# Reading a minibinder's interface with a DUF4265 protein

The starting design is a 69-residue minibinder with a short strand and two helices. It has no reliably predicted resting place on its target, a DUF4265 domain-containing protein from Gammaproteobacteria.

Target sequence: MIKDVSIVFPGEGLTTGCEVEEIGKDLYILREHPLMSDSAMYGDTIEAVEDSPGQIRFVKVVQESDSQMYDFILTKEIVESEQFKKLKVRLSDNNIFWQNDFGGCFTCFVPQGCSIDIEHEIKQIIT

Starting design: KKISQFRVLDLDLNEEQKKEFIKYIAEAHEEMKEIYKENAGKMSKKELRKAMTEAFNEMVDDIIKKIKQ

Predicted starting complex, target first:
């Protein structure tokens, strides 16, 4: 079952909202990238214990996503461009999850075996 | 963990400027974590994301100005 929860990351002093898929007792697949966390990423399966309704406490990653995460810092001009908007649509059409946070922070999660070279695609927009 | 490095792709910087940019961005990212931690739960997630976007854009603009002076 997919639901929105607050995840407490006690080792980071962080609580952040995240869409998760509950797949068993204390087992969740992250269906959103947990904002500002260094402990887990989109697509990881985590162990977490519910300590109140709608809040889970992170324990550990039990299975890492097989996707490669790419972080980019982009200017506002690039982020607002039509070429970048088209790129985001194309990535979604190819089941590549991405998040665009804080304006210029663009994060992509490229599955293993995917032929799309995200770094090249972004460079084409910039140059 | 599969956390990749930040990539700086859309600036025409020399090697020393790239080092400075990466350093300042890392510091800005850590500052963003502190802002998030202090304000999470005090405003809606939507309001917090908007405020942080404005703050981060301003930090990036300031970094670029410092580097290119």

Every structure here is computed, and every binding outcome is inferred from those structures, never measured. Each mutant is built on the running best, initially the starting design, and compared with it. All swaps are in the binder.

## 1. L9Y

Strand residue Leu9 has no dependable contacts. In what direction, if any, would L9Y move binding?

Prediction: No direction; it stays about where it was.

The binder still finds no settled position, and the swap is dropped.

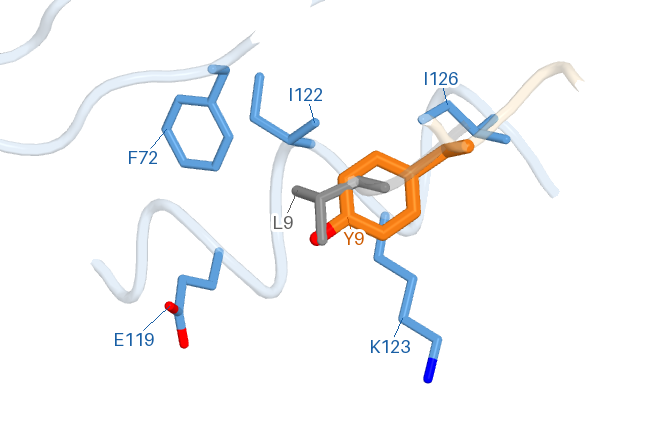
L9Y (old side chain gray, new orange) with target Phe72, Glu119, Ile122, Lys123 and Ile126 (blue). Each close-up shows one of several predicted models, with close polar atoms joined by dashes; a bond that most other predictions lack is treated as absent in the text.

## 2. F6Y and R7K

Neither loop residue Phe6 nor strand residue Arg7 has an assignable partner. What do F6Y and R7K do to binding?

Prediction: Nothing notable; binding holds steady.

Tyr6 touches target Ile73, while Lys7 meets target Phe72 and pairs backbones with target Asp71. These contacts bring no predicted advantage, and neither swap is kept.

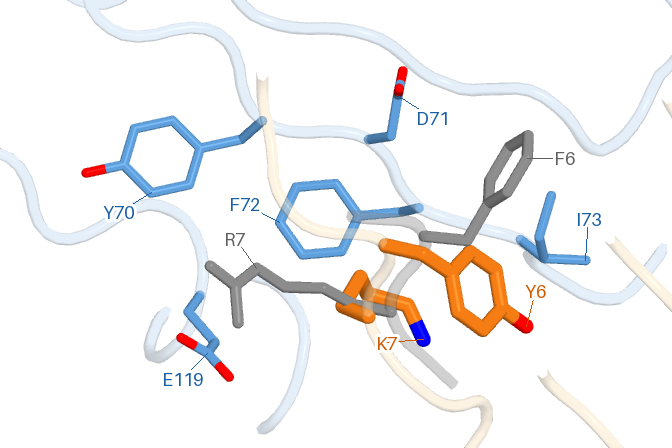
F6Y and R7K with target Tyr70, Asp71, Phe72, Ile73 and Glu119.

## 3. F6W and I25F

Like Phe6, Ile25 in the first helix has no dependable contacts. Do F6W and I25F damage the interface?

Prediction: No, they likely benefit binding.

Trp6 rests against target Asp71, Ile73 and Cys105, and Phe25 also meets that isoleucine. The larger aromatics may bury it together, though their contributions are not separated here. This mutant becomes the running best.

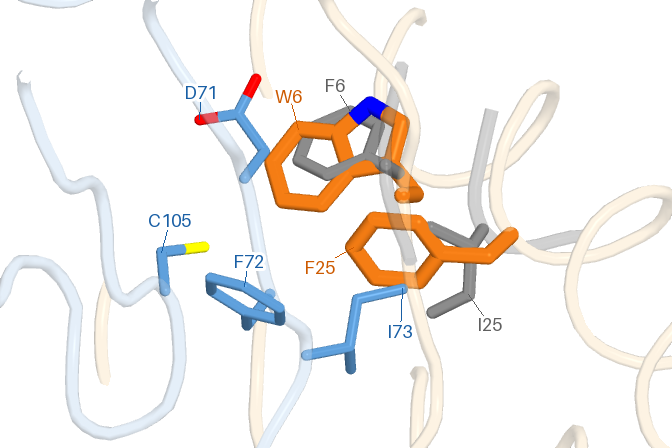
F6W and I25F with target Asp71, Phe72, Ile73 and Cys105.

## 4. R49Y

Arg49, in the second helix, forms salt bridges with target Glu32 and Asp101. How should R49Y rank against the running best?

Prediction: About level with it.

Tyr49 lies against target Leu35 and Phe102, so nonpolar contact may offset the lost charge pairs. Arg49 stays.

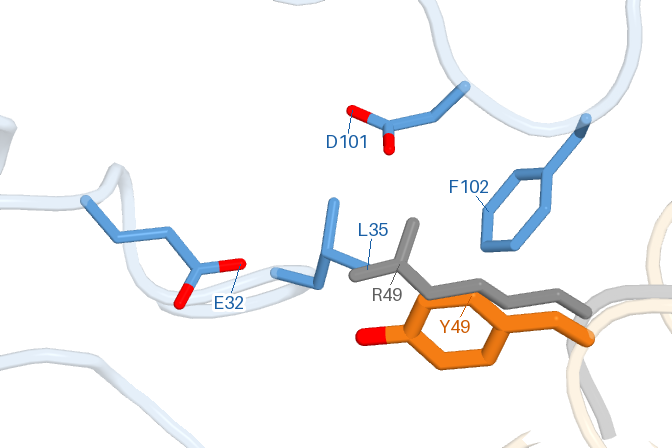
R49Y with target Glu32, Leu35, Asp101 and Phe102.

## 5. K1S and M52W

Terminal Lys1 touches target Glu64 and Ser65, hydrogen-bonding to the latter's backbone. Met52, in the second helix, meets target Phe102. Does the binder bind better with K1S and M52W?

Prediction: No, about the same.

Ser1 has no lasting partner, and Trp52 still meets target Phe102. Gains elsewhere, including a salt bridge from binder Lys45 to target Glu32, may balance the losses. Neither swap is kept.

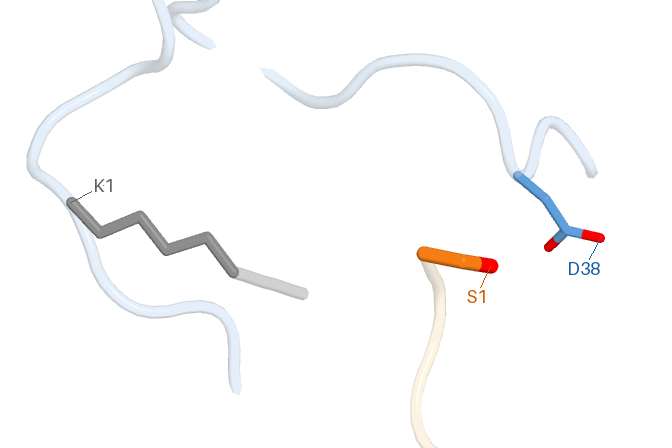
K1S with target Asp38, the old binder overlaid on the new pose.

## 6. R49K

Arg49 still pairs with target Glu32 and Asp101. Which way, if any, would R49K move binding?

Prediction: Neither way; it stays roughly put.

Lys49 keeps the charge but holds no lasting contact, suggesting that those salt bridges contribute little. The running best is unchanged.

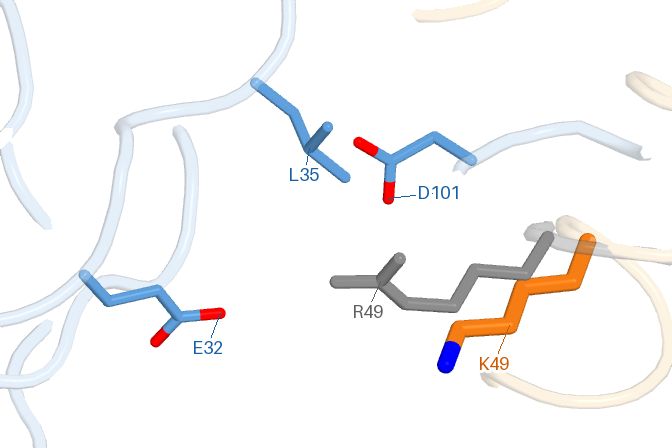
R49K with target Glu32, Leu35 and Asp101.

## 7. L11Y

Leu11, in the loop after the strand, only grazes target Thr75. What does L11Y do to binding?

Prediction: It strengthens binding.

Tyr11 lies against target Leu74 and Thr75 and hydrogen-bonds to the Leu74 backbone. Binder Leu9 also gains a backbone hydrogen bond with target Ile73. Tyrosine, offering both a ring and a polar tip, may secure this end of the strand. The swap is carried forward.

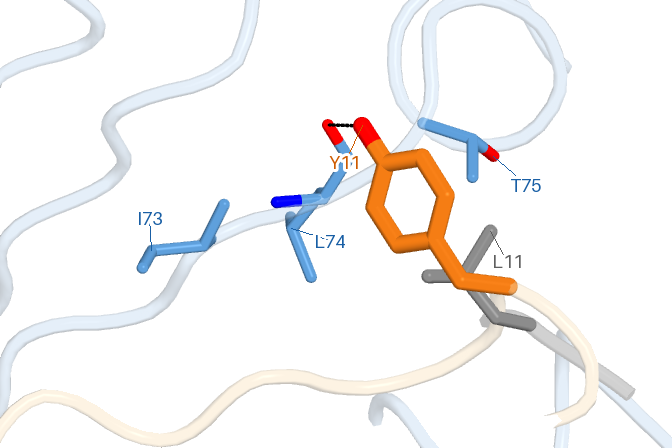
L11Y with target Ile73, Leu74 and Thr75.

## 8. R7E and L9Y

Arg7 touches target Tyr70 and Phe72, pairs backbones with Asp71 and Ile73, and forms a salt bridge with Glu119. Binder Leu9 sits among target Phe72, Leu74, Glu119 and Ile122. Where should the mutant with R7E and L9Y rank against the running best?

Prediction: Below it.

Glu7 puts negative charge beside target Glu119 and loses the backbone bond to target Asp71. Tyr9 reaches target Lys123 and Ile126. Charge repulsion is a plausible cause, but the tyrosine may also contribute. Both swaps are dropped.

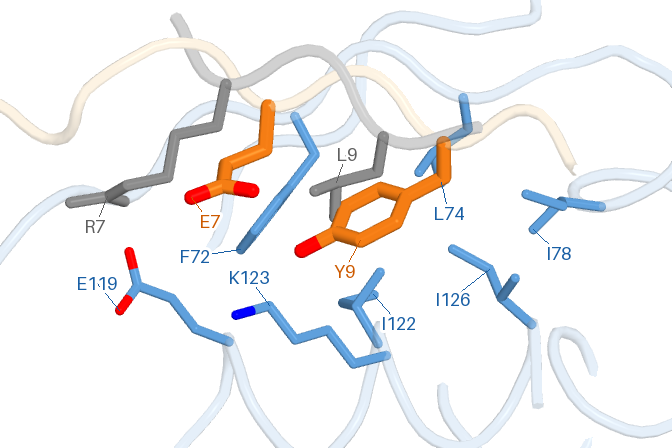
R7E and L9Y with target Phe72, Leu74, Glu119, Ile122, Lys123 and Ile126.

## 9. K33F and Y36L

In the first helix, Lys33 forms salt bridges with target Glu12 and Asp38. Binder Tyr36 touches target Leu14, Leu35 and Met36 and hydrogen-bonds to Thr16. Would K33F and Y36L harm the interface?

Prediction: Yes, binding likely suffers.

Phe33 meets target Met36 and Phe102, while Leu36 retains only target Met36. The lost polar bonds and tyrosine surface probably outweigh the gains, though neither swap is isolated. Neither is kept.

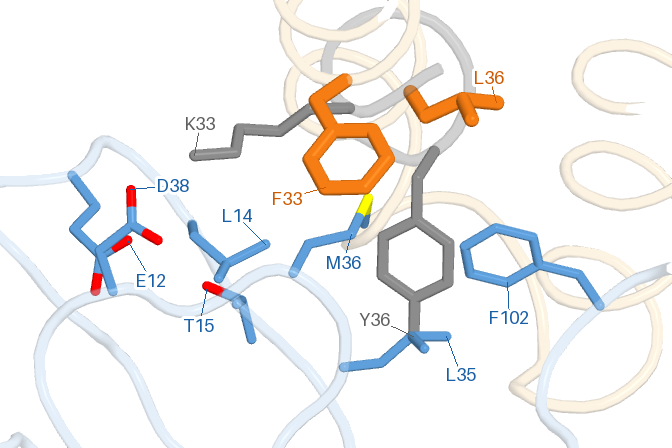
K33F and Y36L with target Glu12, Leu14, Leu35, Met36, Asp38 and Phe102.

## 10. L9Y

In the running best, Leu9 nestles among target Phe72, Leu74, Glu119 and Ile122. Does this binder bind better with L9Y alone?

Prediction: No, worse.

Tyr9 keeps its backbone bond but trades target Leu74 and Glu119 for Lys123 and Ile126. The longer ring may fit poorly, a cost perhaps hidden in mutant 1, which had no settled interface to disturb. Leu9 stays.

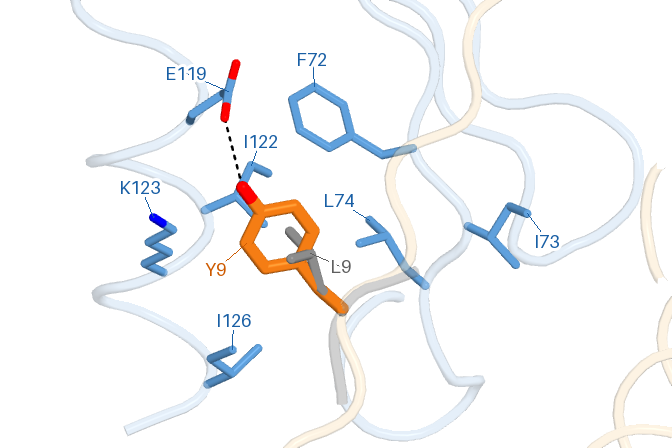
L9Y with target Phe72, Leu74, Glu119, Ile122, Lys123 and Ile126.

## 11. F21L and T53W

Phe21, in the first helix, touches target Ile73; Thr53, in the second, touches target Phe102. In what direction, if any, would F21L and T53W move binding?

Prediction: Downward.

Leu21 has no lasting contact, Trp53 meets target Lys76 and Gly103, and binder Leu9 loses its backbone bond to target Ile73. Either the missing ring or the added bulk could unsettle the strand. Both swaps are dropped.

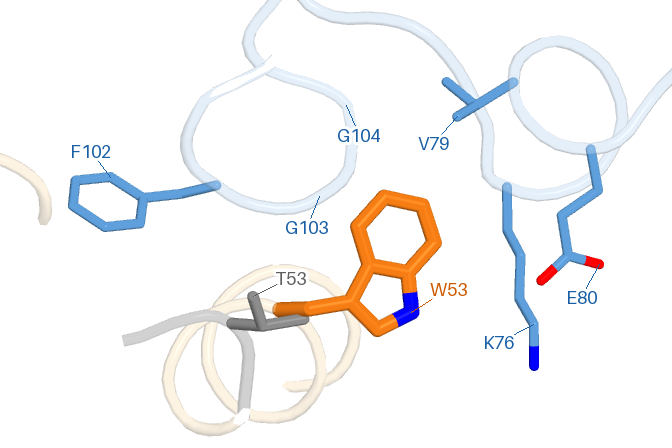
T53W with target Lys76, Val79, Glu80, Phe102, Gly103 and Gly104.

## 12. S4R and G41K

Loop residue Ser4 hydrogen-bonds to target Asp71; Gly41, in the first helix, has no regular partner. What do S4R and G41K do to binding?

Prediction: They strengthen it greatly.

Arg4 forms a salt bridge with target Asp71, and binder Lys2 gains contacts with target Asp38 and Ser39, including a backbone bond to Asp38. Lys41 finds no lasting partner. Better anchoring of the opening loop is a likely reason, but lysine could also stabilize the helix better than glycine, so credit stays with the pair. Both are carried forward.

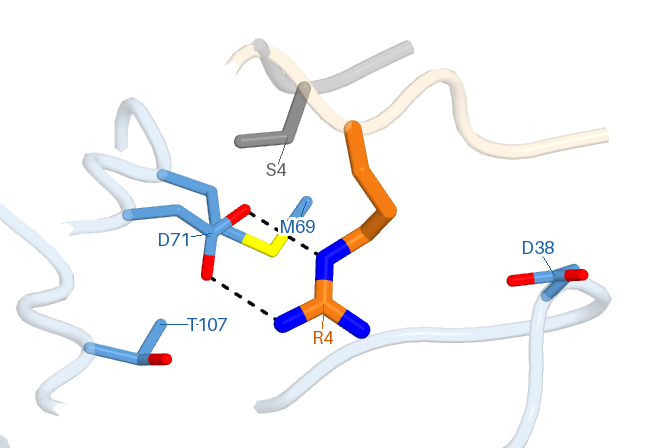
S4R with target Asp38, Met69, Asp71 and Thr107.

## 13. F56L

Phe56, in the second helix, spans target Ile73 and the stretch from Phe102 to Cys105. Does F56L damage the interface?

Prediction: Yes, binding likely suffers.

Leu56 keeps target Phe102 and Cys105 but loses Ile73, Gly103 and Gly104. Leucine seems too small to cover this patch, where glycines leave room for a flat ring. Phe56 stays.

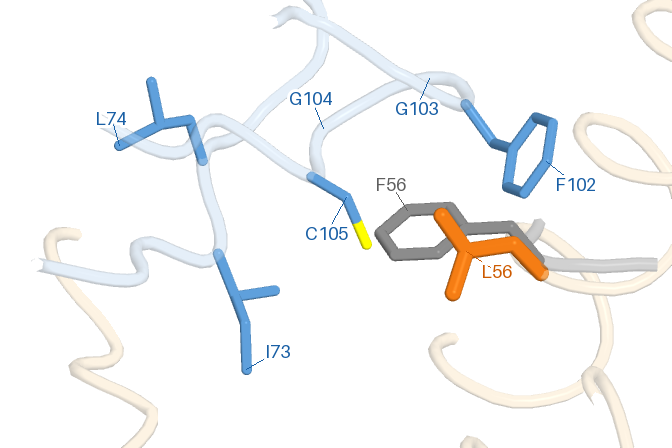
F56L with target Ile73, Phe102, Gly103, Gly104 and Cys105.

## 14. F25L

Phe25 leans on target Ile73 from the first helix. How should F25L rank against the running best?

Prediction: Far below it.

Leu25 still touches that isoleucine, but binder Leu9 and Tyr11 lose their hydrogen bonds to the target backbone. The ring may therefore help position the neighboring strand and loop. Phe25 stays.

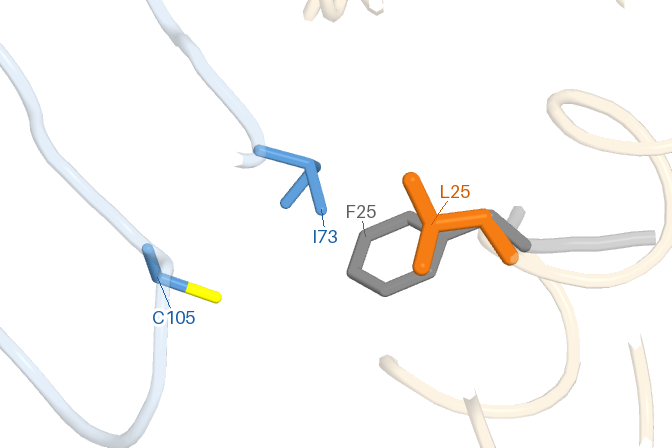
F25L with target Ile73 and Cys105.

## 15. F25L and M52L

Binder Phe25 and Met52 touch target Ile73 and Phe102, respectively. Is binding better with F25L and M52L together?

Prediction: No, far worse.

Both leucines keep those partners, yet binder Leu9 again loses its backbone bond. F25L alone could account for the drop, and M52L offers no evident rescue. Neither is kept.

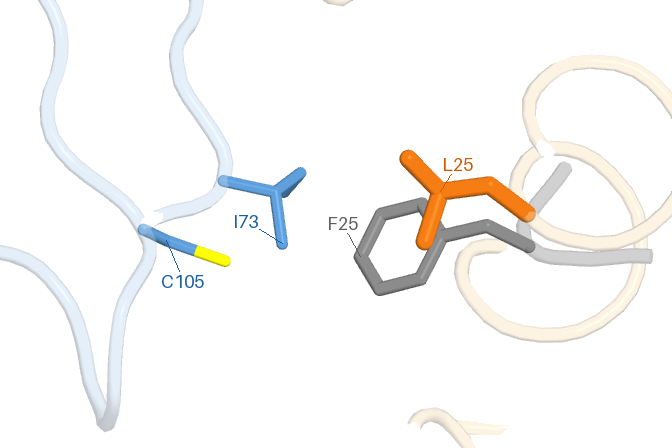
F25L in the double mutant, with target Ile73 and Cys105.

## 16. K2R and F56L

Loop residue Lys2 lies along target Asp38 through Met41, pairing backbones with Asp38 and charges with Asp44. Binder Phe56 covers target Ile73 and Phe102 through Cys105. Which way, if any, would K2R and F56L move binding?

Prediction: Sharply downward.

Arg2 only brushes the target, losing both bonds, and Leu56 again covers less surface. The drop exceeds that of F56L alone, suggesting that arginine fits poorly here despite its matching charge. Both swaps are dropped.

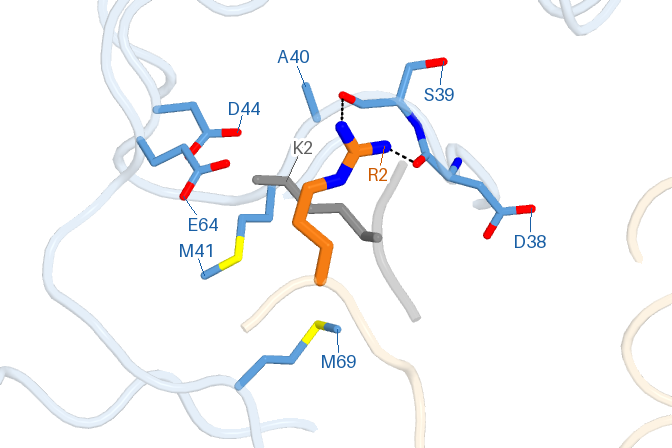
K2R with target Asp38, Ser39, Ala40, Met41 and Asp44.

## What this target wants

The overall best is mutant 12, carrying S4R, F6W, L11Y, I25F and G41K. It has a confidently modelled interface and is predicted to bind far better than the start.

Final design: KKIRQWRVLDYDLNEEQKKEFIKYFAEAHEEMKEIYKENAKKMSKKELRKAMTEAFNEMVDDIIKKIKQ

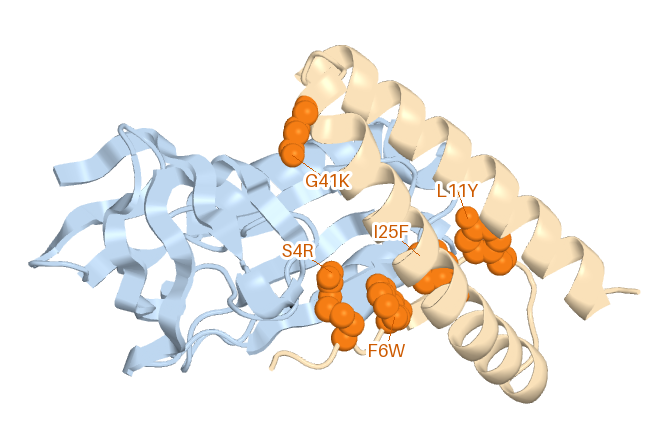
The final complex, with the target pale blue, the binder pale orange and side chains that differ from the start as orange spheres.

The predictions favor a binder strand paired with the target backbone at Asp71 and Ile73, with binder aromatics Trp6, Tyr11, Phe21, Phe25 and Phe56 gathered around that isoleucine. Position 9 favors compact leucine over tyrosine.

Around this core, the favored design sets positive side chains against target acids: Lys2 with Asp44, Arg4 with Asp71, Arg7 with Glu119, and Lys33 with Glu12 and Asp38. Binder Tyr36 adds nonpolar contact and a hydrogen bond, while position 49 tolerates both alternatives tried.

The predictions disfavor leucine at 25 or 56. On evidence from paired swaps only, they also discourage arginine at 2, an acid at 7, K33F with Y36L, and F21L with T53W.